# Side-chain chemistry at a nanobody interface with ZapE

The site considered here on the gammaproteobacterial cell division protein ZapE poses a problem of mixed chemistry. Its strands present aliphatic and aromatic side chains beside lysines and a glutamine, while neighboring loops and helices add charges, amides and further nonpolar groups. A binder has to cover enough of this surface to repay the cost of stripping water from its polar atoms.

The target sequence is: MTINHRRLPVRKKADNVIWMDFAVLFDGPRATSDYIELAEQYAVIIVSDLPVLNEESENPARRFLNFVDELYDQKVQLILSTDVALEKVYQGNTLKFEFVRVRSRLNEMQTPAYLAA

The starting binder, a 125-residue nanobody, is: QVQLVESGGGSVQAGGSLRLSCAASGSISNILKMGWFRQAPGKEREGVAALIPAFGLPYYANSVKGRFTVSLDNAKNTVYLQMNSLKPEDTALYYCAARSVTRPRGGRWSTEMYWGQGTQVTVSA

Predicted structure:
Amino acid sequence: MTINHRRLPVRKKADNVIWMDFAVLFDGPRATSDYIELAEQYAVIIVSDLPVLNEESENPARRFLNFVDELYDQKVQLILSTDVALEKVYQGNTLKFEFVRVRSRLNEMQTPAYLAA
Amino acid sequence: QVQLVESGGGSVQAGGSLRLSCAASGSISNILKMGWFRQAPGKEREGVAALIPAFGLPYYANSVKGRFTVSLDNAKNTVYLQMNSLKPEDTALYYCAARSVTRPRGGRWSTEMYWGQGTQVTVSA
Repeated sequence: MTINHRRLPVRKKADNVIWMDFAVLFDGPRATSDYIELAEQYAVIIVSDLPVLNEESENPARRFLNFVDELYDQKVQLILSTDVALEKVYQGNTLKFEFVRVRSRLNEMQTPAYLAA
Repeated sequence: QVQLVESGGGSVQAGGSLRLSCAASGSISNILKMGWFRQAPGKEREGVAALIPAFGLPYYANSVKGRFTVSLDNAKNTVYLQMNSLKPEDTALYYCAARSVTRPRGGRWSTEMYWGQGTQVTVSA
């Protein structure tokens, strides 16, 4: 698909749900406006192949944080299809506390209260 | 308005198997996700397994991965949970759940969750 004049490779999409790889969203430069548009179009977003993020991947890690914040603000459920335990996703120091918030938000996204609001 | 009716719970010894069923009826056209939650006494309700019907895509809690299988029969609007290699820690009240979504113009996503009454699964050592 195309968002803001850029290609966005997808694994599958349907009404209200989309499935993409981590790399296509976060490895290259993406503006927050791209994440806002995805959050407006899809109620569920599935992201696969989440790597361990560290000091050498700080830019993808920052984009991932921005993505989760936007999805949370719009009541979008994010589903991570990966073998990496959520507690072990970030191994850097700079974003250590931001990733505490992200884990909390991802856990909250699975609650009935979040889904009903 | 969606109604969910679970069946298939019961008692089994460790290592055994059970198959839970959840039949959906009513206004089911906008159901985005169907699945199973469980709640053991004194614990919080937790997600077990779910399926996104549009993709035929299952996903599982780590504690049940490889032992449980979720599936959907679209013709009967029925979701199943096949539970194999059961352990005493799987003992809980199991709830079927369905999520529908709407998007008001200019608004945020709005979700409605539908719950069954629950079916008890008891696994003895």

Numbering runs sequentially along each chain and follows no antibody convention. All structures are computed, so every effect on binding is a prediction rather than a measurement. Each trial makes one or two substitutions in the running best, which is initially the starting binder.

## Contacts across the three CDRs

Trial 1 combines I52D in CDR2 with R108K in CDR3, and the predicted effect on binding is unfavorable. Beforehand, binder Ile52 lies against target Val17 and Ile46, while binder Arg108 hydrogen bonds to the backbone of target Asp73 and touches Gln74 and Lys75. The variant cannot be placed reliably on the target. A carboxylate beside aliphatic groups is a plausible liability, but the two effects are not separated. Neither substitution is kept.

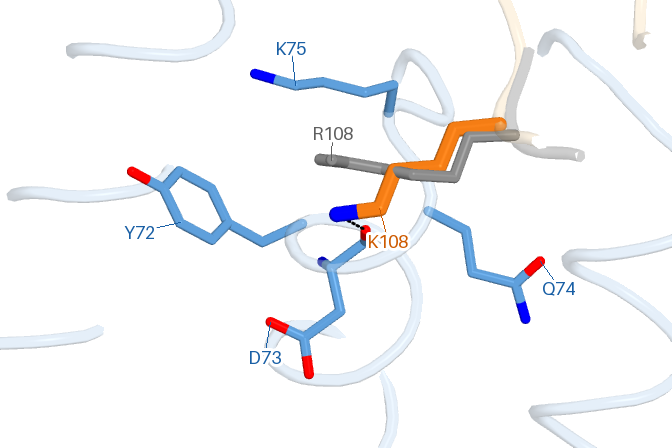
R108K beside target Tyr72, Asp73, Gln74 and Lys75, with the old side chain gray, the new one orange and target residues blue. Throughout, dashed lines are the polar contacts of just the one model drawn; the description keeps to bonds found in a majority of the models.

Trial 2 makes L32T in CDR1, and binding is expected to increase relative to the running best. Binder Leu32 touches target Asn16, Val17 and Val44, whereas threonine keeps only the valines. Binder Trp109 exchanges target Asn16 for Lys75, and binder Lys33 loses its hydrogen bond to target Gln77. These contacts do not readily explain the gain, although a smaller side chain may fit more easily. L32T is carried forward.

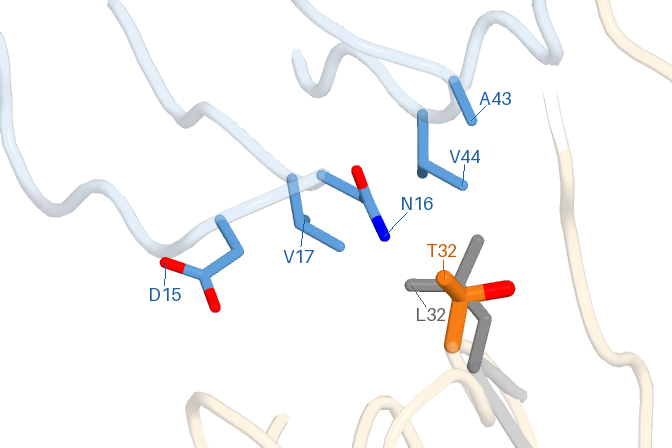
L32T near target Asn16, Val17 and Val44.

Trial 3 introduces R99F in CDR3, and the variant is predicted to bind more tightly than the running best. Both side chains rest against Leu115 in a target helix, but a phenyl ring probably suits that nonpolar neighbor better than a charged guanidinium does. Binder Lys33 regains its hydrogen bond to target Gln77, while binder Thr111 loses one to the Leu115 backbone. R99F is retained.

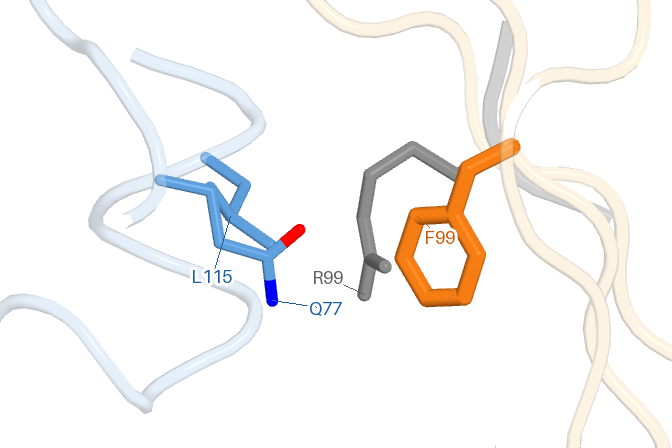
R99F with target Gln77 and Leu115.

Given T32Y in trial 4, the variant is expected to fall short of the running best. The CDR1 tyrosine keeps target Val17, reaches Val44 and hydrogen bonds to Gln77. However, binder Lys33 no longer lies closely against Gln77, and binder Phe99 leaves target Leu115. The ring may gain its contacts at its neighbors' expense, consistent with threonine outperforming leucine as well. The binder keeps Thr32.

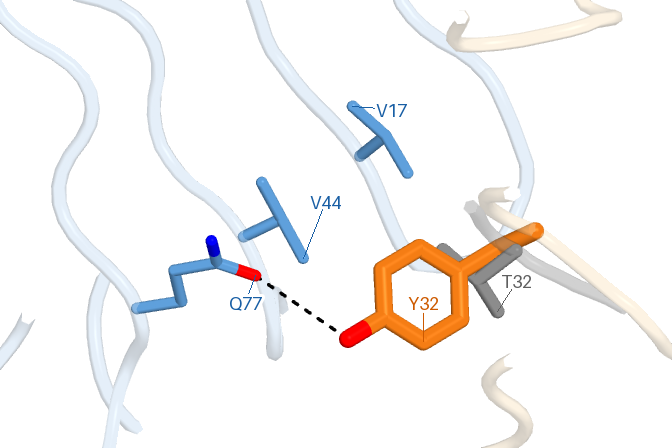
T32Y among target Val17, Val44 and Gln77.

In trial 5, modeling of M113Y in CDR3 places it below the running best. Binder Met113 touches target Pro112 and Ala116, whereas tyrosine touches Pro112 and Leu115 and hydrogen bonds to the Pro112 backbone. Binder Thr111 also recovers its hydrogen bond. The contacts offer no clear cause for the decline, though new hydrogen bonds can yield little when they replace bonds to water. Methionine stays.

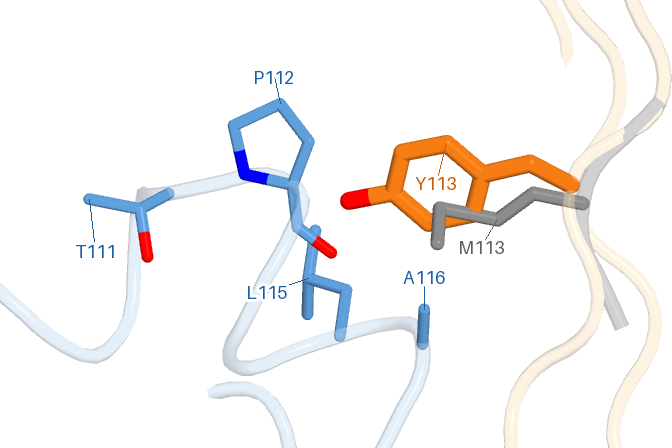
M113Y alongside target Thr111, Pro112, Leu115 and Ala116.

## The target strands and adjoining loops

Trial 6 pairs K33E in CDR1 with F55D in CDR2, and the variant is predicted to come out far behind the running best. Binder Lys33 had hydrogen bonded to target Gln77, while binder Phe55 had covered target Lys12, Lys13, Ala14, Val17, Ile18, Trp19 and Ile46. No dependable binding geometry emerges with the acidic replacements. Losing that broad aromatic contact is a likely cause, but this pair cannot apportion the damage. Both substitutions are discarded.

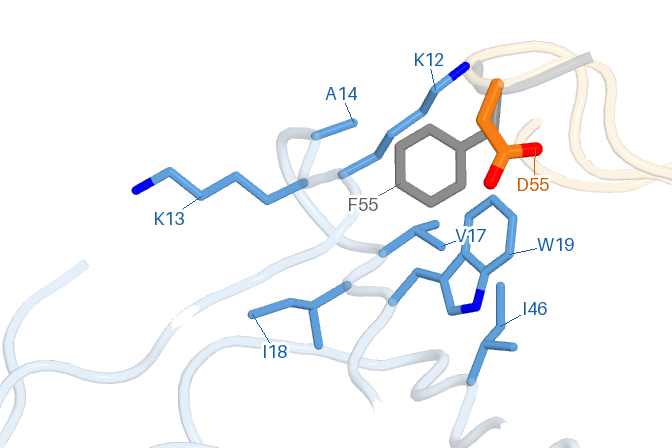
F55D, with the variant laid onto the earlier design's pose, near target Lys12, Val17, Trp19 and Ile46.

Trial 7 combines V101F and G107Q in CDR3, and the predicted effect is favorable. Binder Val101 touches target Asn16 and Ala43. Phenylalanine keeps Ala43, extends to target Val44 and forms a backbone hydrogen bond with Asn16. Binder Gln107 only grazes target Gln74, where glycine had no persistent contact, and binder Thr111 again bonds to the backbone of target Leu115. Wider nonpolar coverage may explain the gain, although neither substitution is isolated. Both are carried forward.

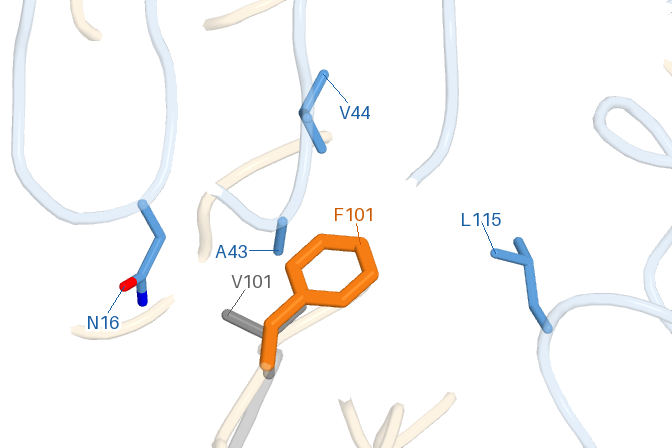
V101F with target Asn16, Ala43, Val44 and Leu115.

With L57D in CDR2 and W109F in CDR3, binding in trial 8 is expected to decrease sharply relative to the running best. Binder Leu57 had rested on target Trp19 and Ile46. Binder Trp109 had nestled among target Asn16, Gln41, Tyr42, Ala43 and Lys75, hydrogen bonding to the backbones of Ala39 and Tyr42. The variant's placement is too uncertain to assign contacts. Aspartate brings charge to a nonpolar patch and phenylalanine lacks the indole NH, so either could be responsible. Neither is kept.

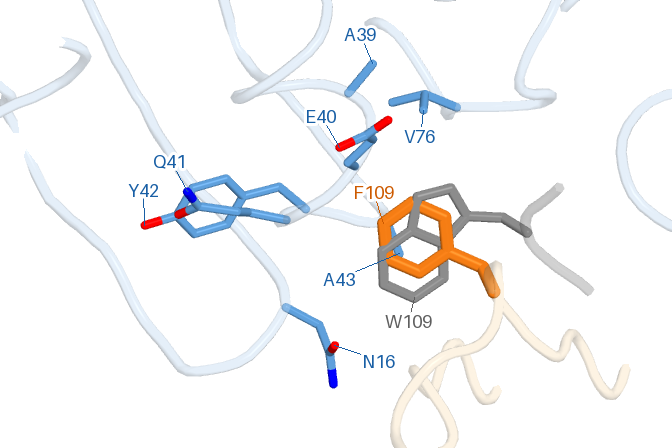
W109F beside target Asn16, Ala39, Gln41, Tyr42 and Ala43.

Taken alone in trial 9, F55I is predicted to bind less tightly than the running best. Isoleucine keeps target Lys12 and Trp19 and adds a backbone hydrogen bond with Lys12, but gives up Lys13, Ala14, Val17, Ile18 and Ile46. Hydrophobicity thus appears insufficient at this CDR2 position, where the broad ring spans more of the strand surface. The binder retains Phe55.

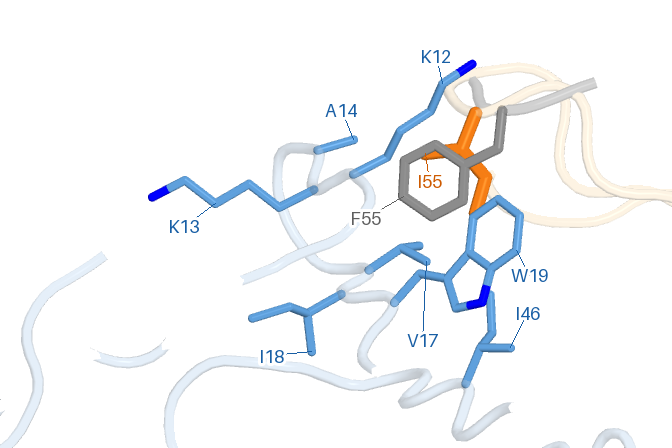
F55I with target Lys12, Lys13, Ala14, Val17, Ile18, Trp19 and Ile46.

Given K33Y in CDR1, the trial 10 variant is expected to fall short of the running best. Tyrosine, like lysine, touches and hydrogen bonds to target Gln77, so the direct contacts do not explain the difference. Elsewhere, binder Ile52 gains target Ile46, but binder Phe55 loses target Ile18 and framework Trp115 loses target Pro112. The rigid ring may shift how the nanobody sits. Lysine remains.

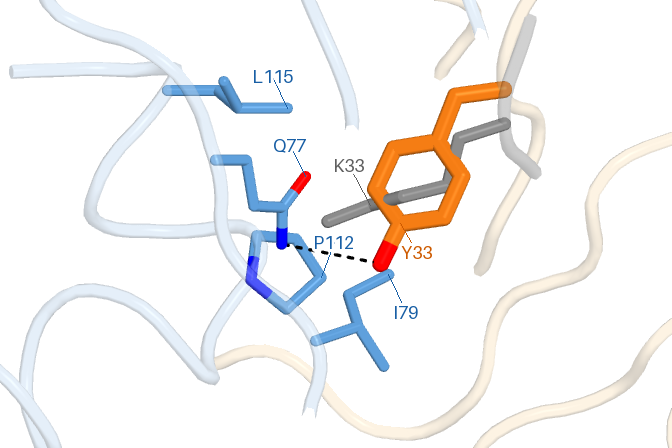
K33Y near target Gln77, Ile79, Pro112 and Leu115.

In trial 11, modeling of F55D alone places it far below the running best. The ring's extensive contact with the target strands gives way to a complex with no well-defined arrangement. Despite nearby target Lys12 and Lys13, this patch seems to reward nonpolar coverage over charge pairing, which also fits the milder loss with isoleucine. F55D could therefore account for trial 6, leaving the effect of K33E unknown. It is not adopted.

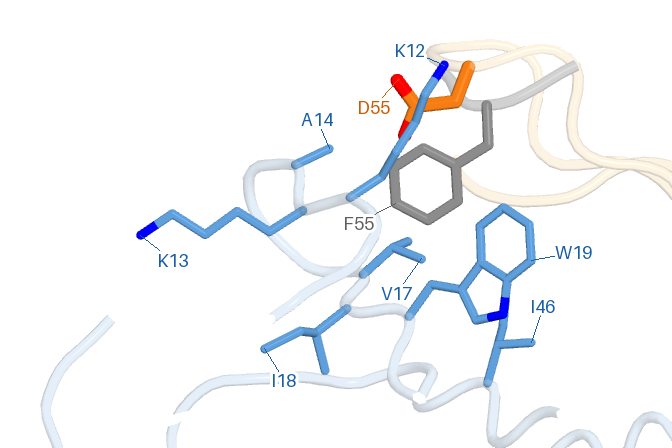
F55D among target Lys12, Lys13, Val17, Trp19 and Ile46.

## The CDR3 face and its surroundings

Trial 12 pairs F101I with R108T, and the variant is predicted to come out behind the running best. Binder Ile101 preserves the backbone hydrogen bond with target Asn16 and the Ala43 contact but misses Val44. Binder Thr108 keeps target Gln74 and Lys75 while losing Asp73. Removing the arginine's positive charge near Lys75 might be expected to help, but any such benefit is apparently outweighed. The individual effects are unresolved, and both substitutions are dropped.

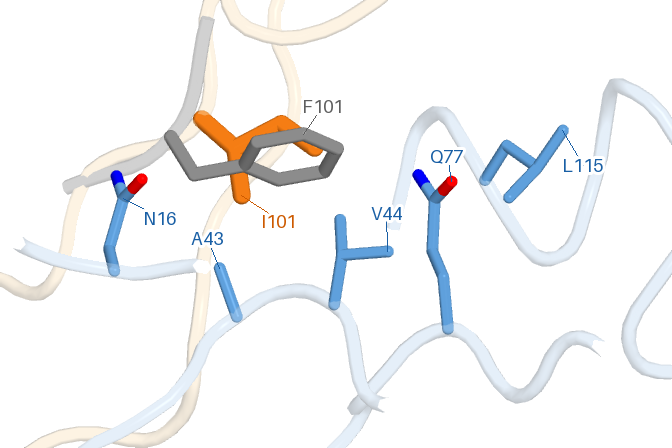
F101I with target Asn16, Ala43, Val44, Gln77 and Leu115.

Trial 13 combines F99L and F101V, and the predicted effect is strongly unfavorable. Binder Leu99 meets target Gln77 instead of Leu115, and binder Val101 loses target Val44 and the hydrogen bond with Asn16. Binder Thr111 and Met113 also give up close packing with target Leu115 and Ala116, respectively. Removing both rings probably loosens CDR3 against strand and helix together. Both phenylalanines stay.

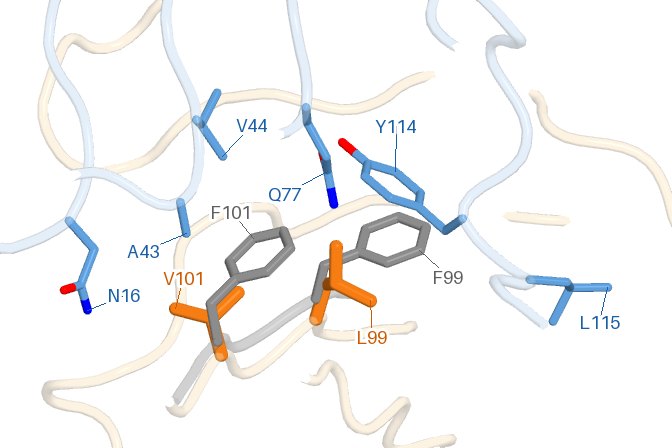
F99L and F101V near target Asn16, Ala43, Val44, Gln77 and Leu115.

With Y59E in CDR2 and F99W in CDR3, binding in trial 14 is expected to decrease relative to the running best. Binder Glu59 touches target Ile79, as tyrosine did. Binder Trp99 replaces nonpolar contact with target Leu115 by a hydrogen bond to its backbone, while binder Thr111 moves its own bond from Leu115 to target Ala117. Charge beside an isoleucine or an oversized indole could each be costly. Neither substitution is retained.

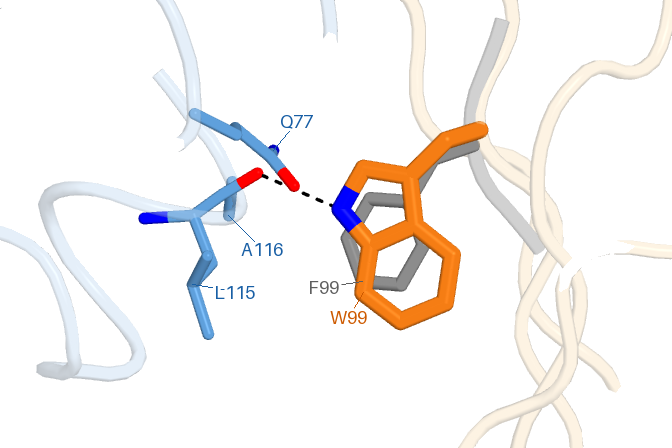
F99W beside target Gln77, Leu115 and Ala116.

Taken alone in trial 15, Q107R is predicted to bind about as tightly as the running best. Glutamine and arginine both merely brush target Gln74, so the added charge probably remains in solvent. This indifference also suggests, without proving, that V101F mattered more than G107Q in trial 7. The binder keeps Gln107.

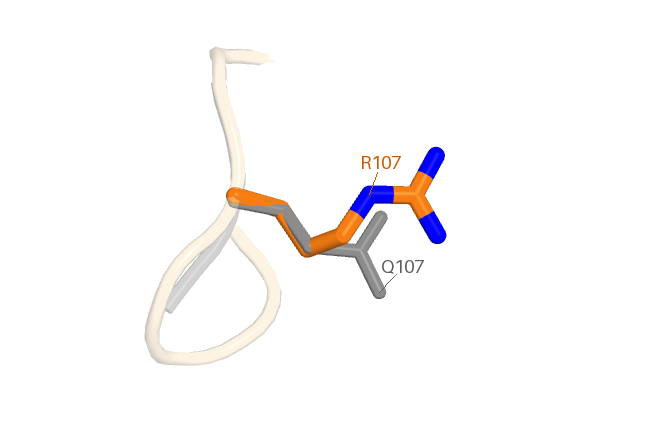
Q107R, with no target residue close enough to be drawn.

Given S100A in trial 16, the variant is expected to roughly equal the running best. Neither serine nor alanine makes a lasting contact with the target, although the position lies between binder Phe99 and Phe101. The hydroxyl appears to contribute little, and serine is left in place.

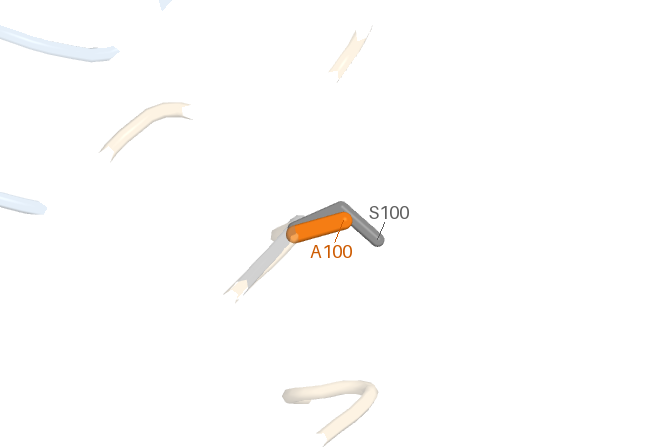
S100A, with no target residue near enough to appear.

## The assembled interface

The overall best design is that of trial 7, carrying L32T, R99F, V101F and G107Q. It is predicted to bind far better than the starting nanobody, and its interface is modeled with moderate confidence.

Its sequence is: QVQLVESGGGSVQAGGSLRLSCAASGSISNITKMGWFRQAPGKEREGVAALIPAFGLPYYANSVKGRFTVSLDNAKNTVYLQMNSLKPEDTALYYCAAFSFTRPRGQRWSTEMYWGQGTQVTVSA

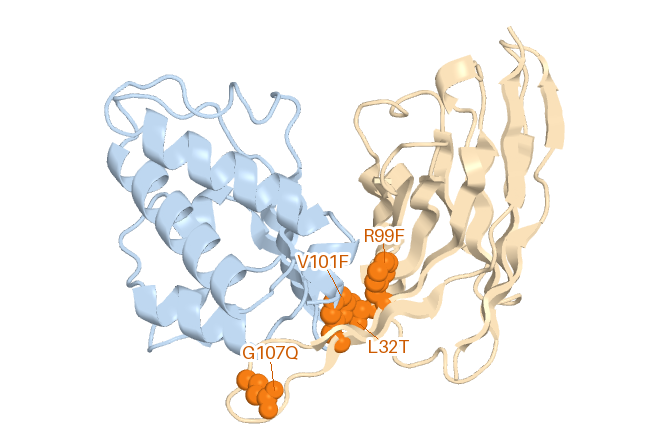
The whole final complex, with the target pale blue, the binder pale orange and side chains that differ from the start as orange spheres.

The predictions favor a binder that lays aromatic rings over the target's nonpolar patches. The clearest cases are binder Phe55 across the strands around target Val17, Trp19 and Ile46, and binder Phe99 against target Leu115. Binder Phe101, over target Ala43 and Val44, and binder Trp109, with its hydrogen bonds to the target backbone, also appear important, though both are changed only in pairs. The same caution applies to keeping binder Ile52, Leu57 and Tyr59 uncharged and retaining Arg108.

Around these rings, the models prefer a small threonine at binder position 32, lysine at 33 facing target Gln77, and methionine at 113 beside the target helix. Binder positions 100 and 107 tolerate the alternatives tried. The predictions argue against an acid or a smaller aliphatic residue at position 55, against shrinking positions 99 and 101 together, and against tyrosine at 32, 33 or 113, even though it forms a hydrogen bond at each.